The target is a response regulator receiver from Rubinisphaera, possibly one domain of the full protein.

Target sequence: MTLTSRHVVVLEDCDEDFATVKEASTQWSQPVRITRFTQLQPALEAIEQESFEPPVLFLLDLSVPGGSGLELLQAIKKHARLRVIPTVILSTTDNPAEIRSCYKAHANAFHMKEMETPRMVNLVSSIFQYWLGRVRLVDPARNLLRG

Starting binder: SARDEILIEEAYAIIRELVREARAGRDDGAERLIAQFKDVVQRASKQLRRYFKYLLEKQIEYAEEELAETGSKNIAKLIRALRRFLEVVEEALA

The predicted pose of the binder on its target:
């Protein structure tokens, strides 16, 4: 029996924060493959060119070199095939204007990053448990195979 | 875009019919479905063609798992038909 692969795309330029994402992914019971972008523009180009396998989850930091993760969120949610994929925002602040902008752009969730590493790992682990473990995800390839 | 959504739904309908026919043990409509799929692919953007390639590759992977578990001759035929669909997309991307 072969388990379905879990692919997560992450926009995160901070190595320490990314390490917490990797740590949380090892707590998940199935293999998780992570594609990391550290800058806005390469991520935007990757969306437009579809140069990565569609993930089951996007995890976006708003603060990255070259602009805002909000731009990537907007690109994902305007994309005909990617917009159905859960897109979760992690931010160093919970500025009300930023929160409103993300939800208006159709973010699925917005979380403020935790300052302490154990709490940050727990936060990301909770995100994975919910979106990878409890949520029914769109899987057109498997659904179409059933006829 | 709205055009992409229309083409995606057309492709889905064609693939659903292919799967339905194959699971029922029928393959006499396969050439018609390949022609219909080719027409959709020809109207698709390069990005949408890449999506169709990914979709078909995953479908073949899942169908191969089912074949290994069941030994179904109908699934083996479906896999061959899906590979023909994949060839159509790959030629359009070349």
């Amino acid at each position: 029996m072969t388990l379905t692969s879990r692919h997560v795309v992450v926009l995160e330029d901070c190595d320490e924060d990314f390490a917490t994402v990797k740590e949380a992914s090892t707590q998940w019971s199935q293999p998780v493959r992570i594609t990391r972008f550290t800058q806005l523009q390469p991520a935007l180009e990757a969306i437009e060119q579809e140069s990565f396998e569609p993930p089951v989850l996007f995890l976006l930091d708003l603060s990255v070199p070259g602009g805002s993760g909000l731009e990537l969120l907007q690109a994902i949610k305007k994309h005909a095939r990617l917009r159905v994929i859960p897109t979760v925002i992690l931010s160093t602040t919970d500025n009300p204007a930023e929160i409103r902008s993300c939800y208006k752009a159709h973010a699925n969730a917005f979380h403020m990053k935790e300052m302490e590493t154990p709490r940050m790992v727990n936060l990301v682990s909770s995100i994975f448990q919910y979106w990878l473990g409890r949520v029914r995800l769109v899987d057109p390839a498997r659904n179409l195979l059933r006829g | 875009s709205a055009r992409d959504e229309i083409l995606i739904e057309e492709a889905y309908a064609i693939i659903r019919e292919l799967v339905r026919e194959a699971r029922a043990g029928r393959d006499d409509g396969a050439e018609r479905l390949i022609a219909q799929f080719k027409d959709v692919v020809q109207r698709a953007s390069k990005q949408l063609r890449r999506y169709f390639k990914y979709l078909l590759e995953k479908q073949i992977e899942y169908a191969e798992e089912e074949l290994a578990e069941t030994g179904s001759k109908n699934i083996a035929k479906l896999i061959r038909a899906l590979r023909r669909f994949l060839e159509v997309v790959e030629e359009a991307l070349a």

All structures and binding outcomes here come from computational prediction, not from measurement.

Problem: How does p.Leu48Asp, in helix 3, compare with the starting binder, the first parent?

Solution: The predicted effect is negative. An acid replaces a hydrophobic side chain, but neither design docks convincingly, so contacts offer no explanation.

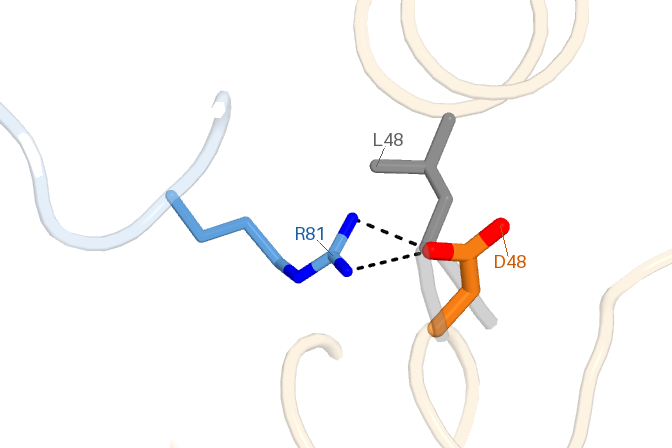
p.Leu48Asp and target Arg81, with the old side chain gray, the new one orange and target residues blue. In every panel, a dashed line is a polar contact in that particular model; the discussion ignores those that don't recur across predictions.

Problem: What does p.Gln59Asn do in the same helix?

Solution: Its predicted effect is neutral. The amide is shortened, the binding pose remains uncertain, and the parent stays.

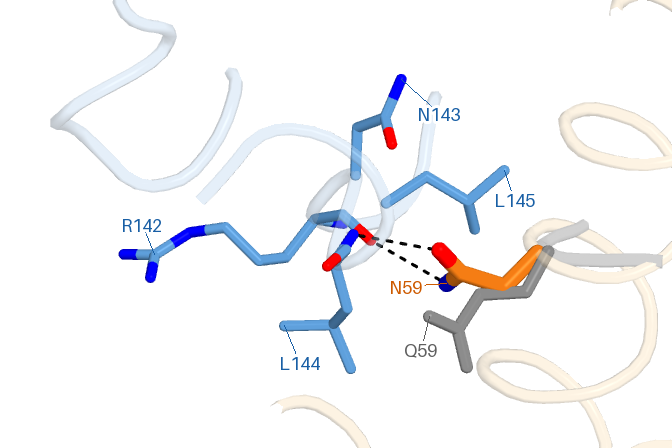
p.Gln59Asn with target Arg142 to Leu145, the old binder overlaid on the new pose.

Problem: What happens with p.Gln59Met?

Solution: The predicted effect is positive, and this becomes the parent. A defined pose emerges, with Met59 against target Ala141, Leu144 and Leu145. A flexible, nonpolar side chain probably suits this hydrophobic patch better than either amide.

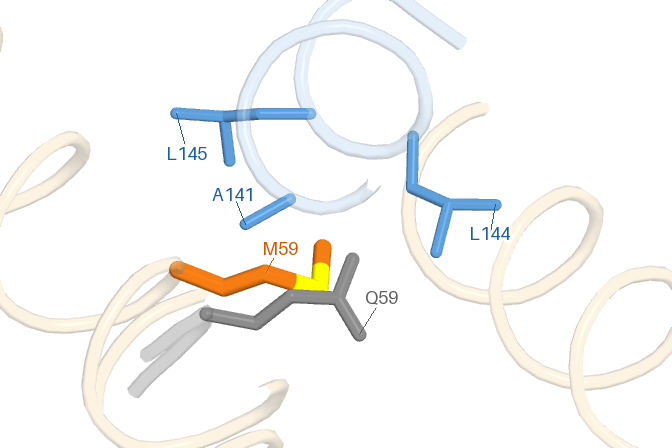
p.Gln59Met with target Ala141, Leu144 and Leu145.

Problem: How does p.Leu55Ala/p.Ala63Glu fare in helix 3?

Solution: The pair has a strongly negative predicted effect and is dropped. The parent's Leu55 covers target Pro140, Ala141 and Leu144, and its Ala63 meets target Leu145; the variant has no reliable pose. Lost bulk or a charge beside leucine could each be responsible.

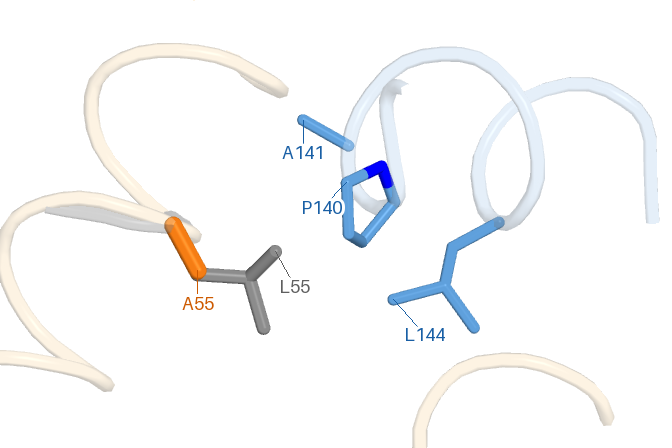
p.Leu55Ala overlaid on the parent's pose, with target Pro140, Ala141 and Leu144.

Problem: What follows from p.Gln47Asn/p.Tyr62Gln, also in helix 3?

Solution: The predicted effect is neutral, so the parent stands. Binder position 47 shifts from target Gln49 to Glu50. Tyr62 hydrogen-bonds to target Asp139 and rests against Asp139, Ala141 and Arg142, whereas Gln62 bonds to the Arg142 backbone and touches Arg142 and Leu145. The new contacts may offset the lost ones.

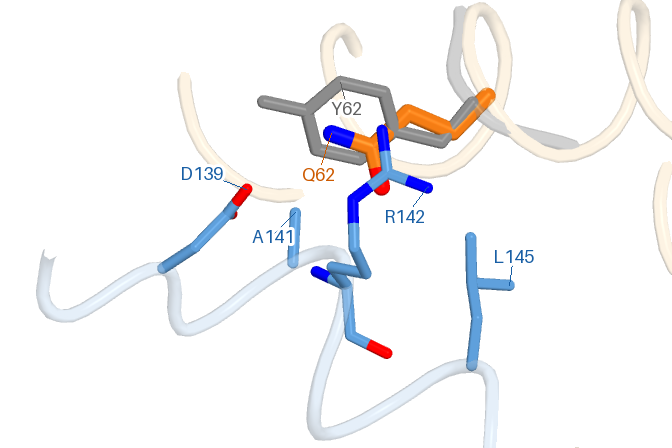
p.Tyr62Gln with target Asp139, Ala141, Arg142 and Leu145.

Problem: What does p.Tyr54Phe do in helix 3?

Solution: Here the predicted effect is negative, and the mutation is set aside. Tyr54 lies against target Glu53 and Pro54, while the variant's pose is uncertain. The removed hydroxyl has no modelled hydrogen bond to the target, leaving the cause unclear.

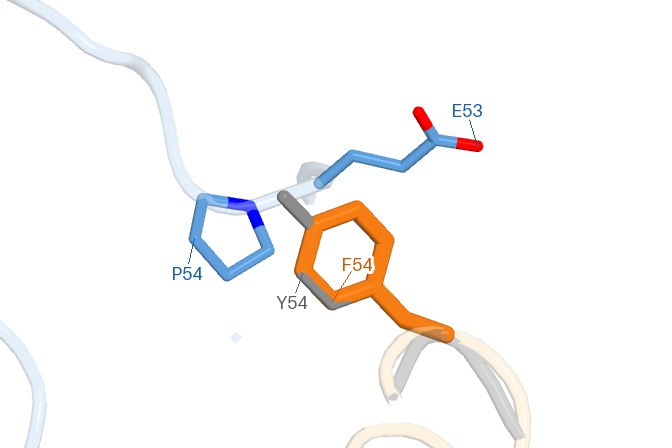
p.Tyr54Phe overlaid on the parent's pose, with target Glu53 and Pro54.

Problem: How does p.Arg16Leu/p.Lys58Val, in helices 1 and 3, compare?

Solution: Its predicted effect is negative, and the parent stays. Arg16 touches target Leu144 and Lys58 grazes target Ala141, but the variant does not dock reliably. Both positions lose length and positive charge, so neither can be singled out.

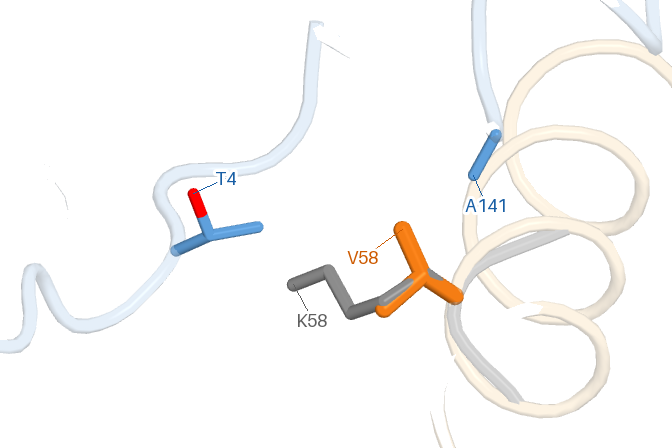
p.Lys58Val overlaid on the parent's pose, with target Thr4 and Ala141.

Problem: What about p.Ile8Ala/p.Leu55Phe, in those same helices?

Solution: The pair is dropped, with a negative predicted effect. Ile8 leans on target Arg81 and Leu55 on the patch around target Ala141; after mutation the pose is uncertain. A ring may fit poorly at 55, or alanine may be too small at 8.

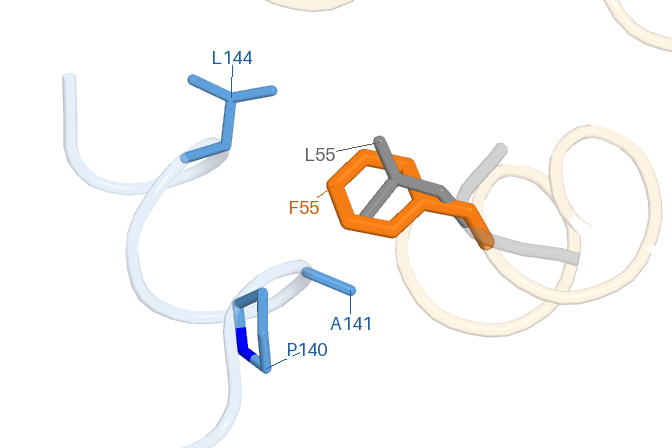
p.Leu55Phe with target Pro140, Ala141 and Leu144.

Problem: What does p.Gln47Pro do in helix 3?

Solution: The predicted effect is positive, making this the parent. Gln47 touches target Gln49, while Pro47 also reaches Glu50. Its rigid ring may steady this contact, although binder Glu57 now sits near the like-charged target Glu53.

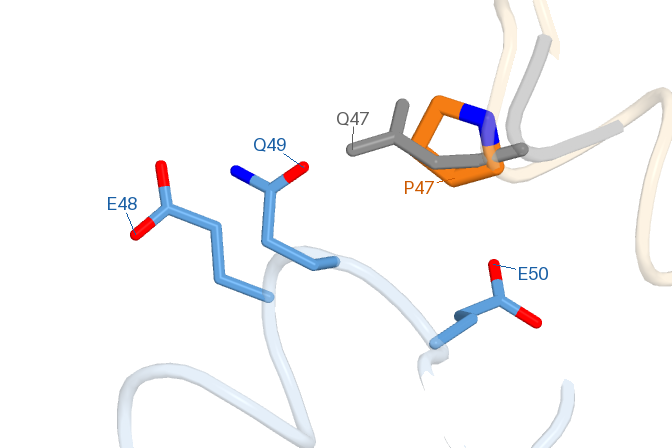
p.Gln47Pro with target Glu48, Gln49 and Glu50.

Problem: How does p.Glu65His/p.Leu78Ser, in helices 3 and 4, fare?

Solution: With a neutral predicted effect, it is not kept. Glu65 brushes target Thr2, Thr4 and Arg142, and His65 brushes Met1 and Thr2. Ser78 loses leucine's faint contact with target Leu145. Elsewhere, binder Asp4 gains a salt bridge to target Arg81 and binder Val19 leaves target Gly147. Both mutated sites seem peripheral.

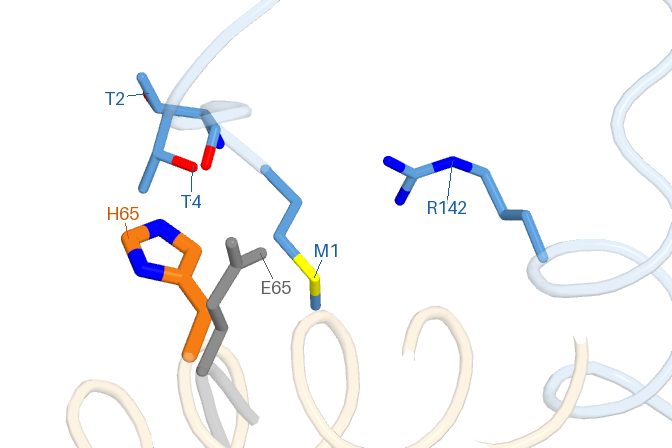
p.Glu65His with target Met1, Thr2, Thr4 and Arg142.

Problem: What comes of p.Ala30Val in helix 2?

Solution: The predicted effect is neutral, and the parent remains. Neither side chain makes lasting contact with the target, which probably explains why.

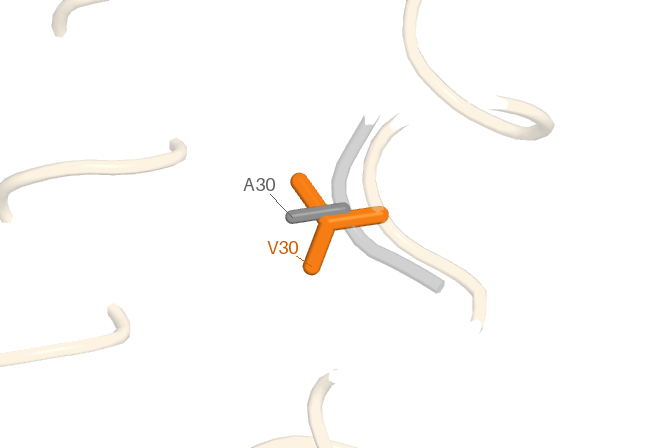
p.Ala30Val, with no target residue close enough to draw.

Problem: What happens with p.Lys58Phe in helix 3?

Solution: This mutation has a strongly negative predicted effect and is discarded. Lys58 only skims target Ala141, yet the variant loses its defined pose. As with the earlier valine, a positive charge disappears near target Glu53, which may matter more than the light contact suggests.

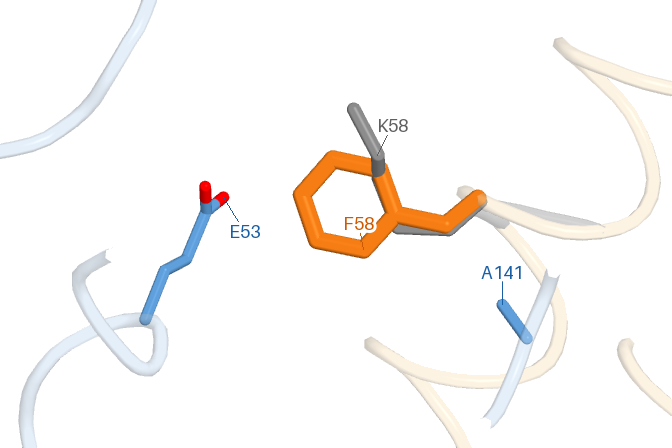
p.Lys58Phe overlaid on the parent's pose, with target Glu53 and Ala141.

Problem: How does p.Glu5Phe/p.Leu55Asn, in helices 1 and 3, compare?

Solution: The predicted effect is strongly negative, so the parent stays. Phe5 loses glutamate's contact with target Ala80. Unlike leucine, Asn55 misses target Leu144 and only grazes Pro140 and Ala141. Binder Pro47 and Tyr54 also lose contacts. An amide probably suits the hydrophobic patch poorly, though its share is not isolated.

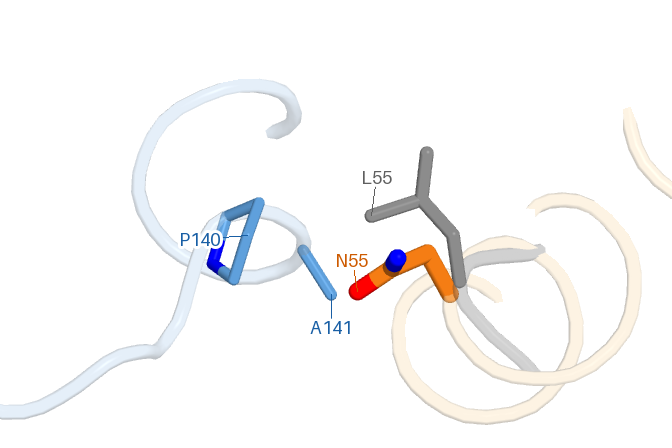
p.Leu55Asn with target Pro140 and Ala141, the old binder overlaid on the new pose.

Problem: What does p.Tyr12Phe/p.Val19Tyr do in helix 1?

Solution: Its predicted effect is neutral, and it is not adopted. Either ring at 12 meets target Leu144. Tyr19 keeps valine's contacts with target Leu145 and Gly147, adding Arg146 and a hydrogen bond to the Leu145 backbone. However, binder Arg23 loses its bond to that backbone, so these and other shifts may cancel.

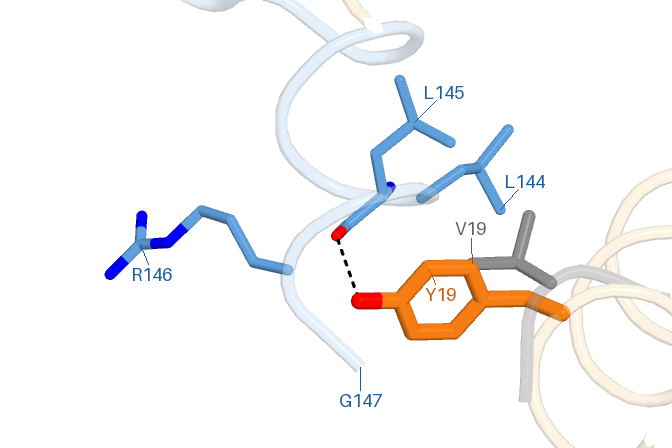
p.Val19Tyr with target Leu144 to Gly147.

Problem: What follows from p.Glu5Val/p.Tyr62Gln, in helices 1 and 3?

Solution: The pair is dropped for a strongly negative predicted effect. No reliable pose remains to replace Glu5's contact with target Ala80 or Tyr62's with target Asp139, Ala141 and Arg142. Gln62 was tolerated earlier, which casts suspicion on losing Glu5, but the parent and accompanying mutation differ.

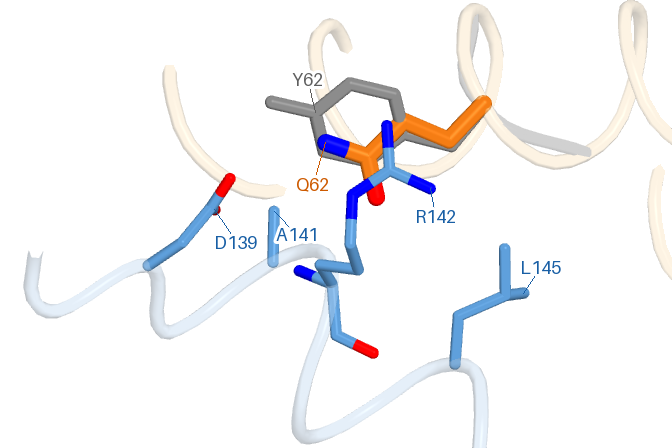
p.Tyr62Gln overlaid on the parent's pose, with target Asp139, Ala141, Arg142 and Leu145.

Problem: How does p.Tyr54Phe/p.Glu61Lys fare in helix 3?

Solution: The predicted effect is strongly positive, giving a new parent. Phe54 adds target Ser51 and Phe52 to tyrosine's contacts with Glu53 and Pro54. Lys61 loses glutamate's light touch on target Thr4. Binder Arg50 gains a hydrogen bond to target Gln49, binder Tyr51 and Lys58 gain packing, and binder Glu57 no longer crowds target Glu53. Because Phe54 alone was unfavorable in an earlier parent, the gain may depend on the charge reversal at 61, on Pro47, or on both.

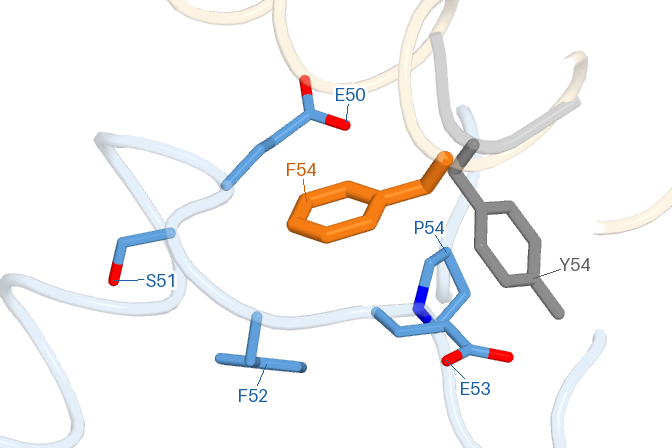
p.Tyr54Phe with target Glu50 to Pro54.

Problem: What does p.Arg50Asn/p.Glu90Leu, in helices 3 and 4, do?

Solution: The predicted effect is positive, and both mutations are kept. Asn50 retains arginine's hydrogen bond to the target Gln49 backbone and its contact with Glu50, but loses the other bond to Gln49. Position 90 makes no stable target contact either way. Binder Lys61 now meets target Thr4, while binder Tyr51 leaves target Pro54. These contacts do not clearly explain the gain.

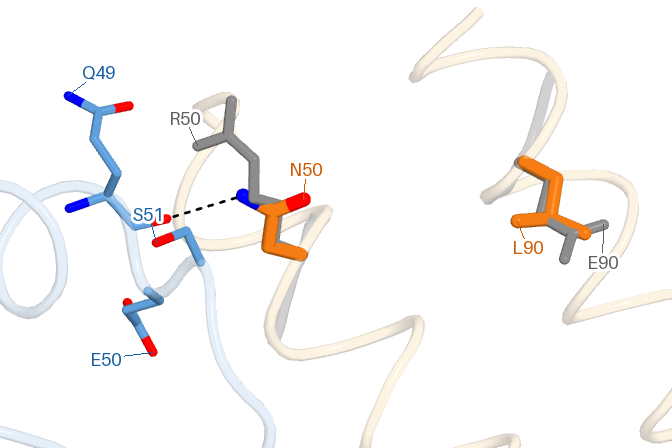
p.Arg50Asn/p.Glu90Leu with target Gln49, Glu50 and Ser51.

The best design carries p.Gln47Pro/p.Arg50Asn/p.Tyr54Phe/p.Gln59Met/p.Glu61Lys/p.Glu90Leu. It has a confidently modelled interface and is predicted to bind far better than the start.

Final binder: SARDEILIEEAYAIIRELVREARAGRDDGAERLIAQFKDVVQRASKPLRNYFKFLLEKMIKYAEEELAETGSKNIAKLIRALRRFLEVVLEALA

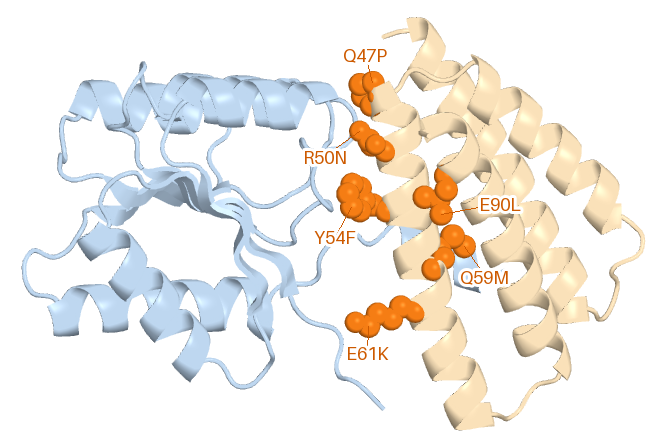
The final complex, with the target pale blue, the binder pale orange and side chains that differ from the start as orange spheres.

The predictions favor a binder whose helix 3 covers the target's hydrophobic Pro140, Ala141, Leu144 and Leu145. Methionine at 59 has the clearest support, alongside Leu55 and a small Ala63, while binder Tyr12, Ile15, Arg16 and Val19 add packing from helix 1. Along the target's Glu48 to Pro54 stretch, they favor a compact Pro47, Asn50 for a backbone hydrogen bond, and Phe54 when accompanied by Lys61. Around the edge, the final model has salt bridges from binder Lys58 to target Glu53 and from binder Glu5 to target Arg81, plus a hydrogen bond from binder Tyr62 to target Asp139.

The predictions argue against amides at 59, aspartate at 48 and hydrophobic replacements for Lys58. They also discourage replacing Leu55 or Glu5, or putting an acid at 63, although those mutations were tested only in pairs.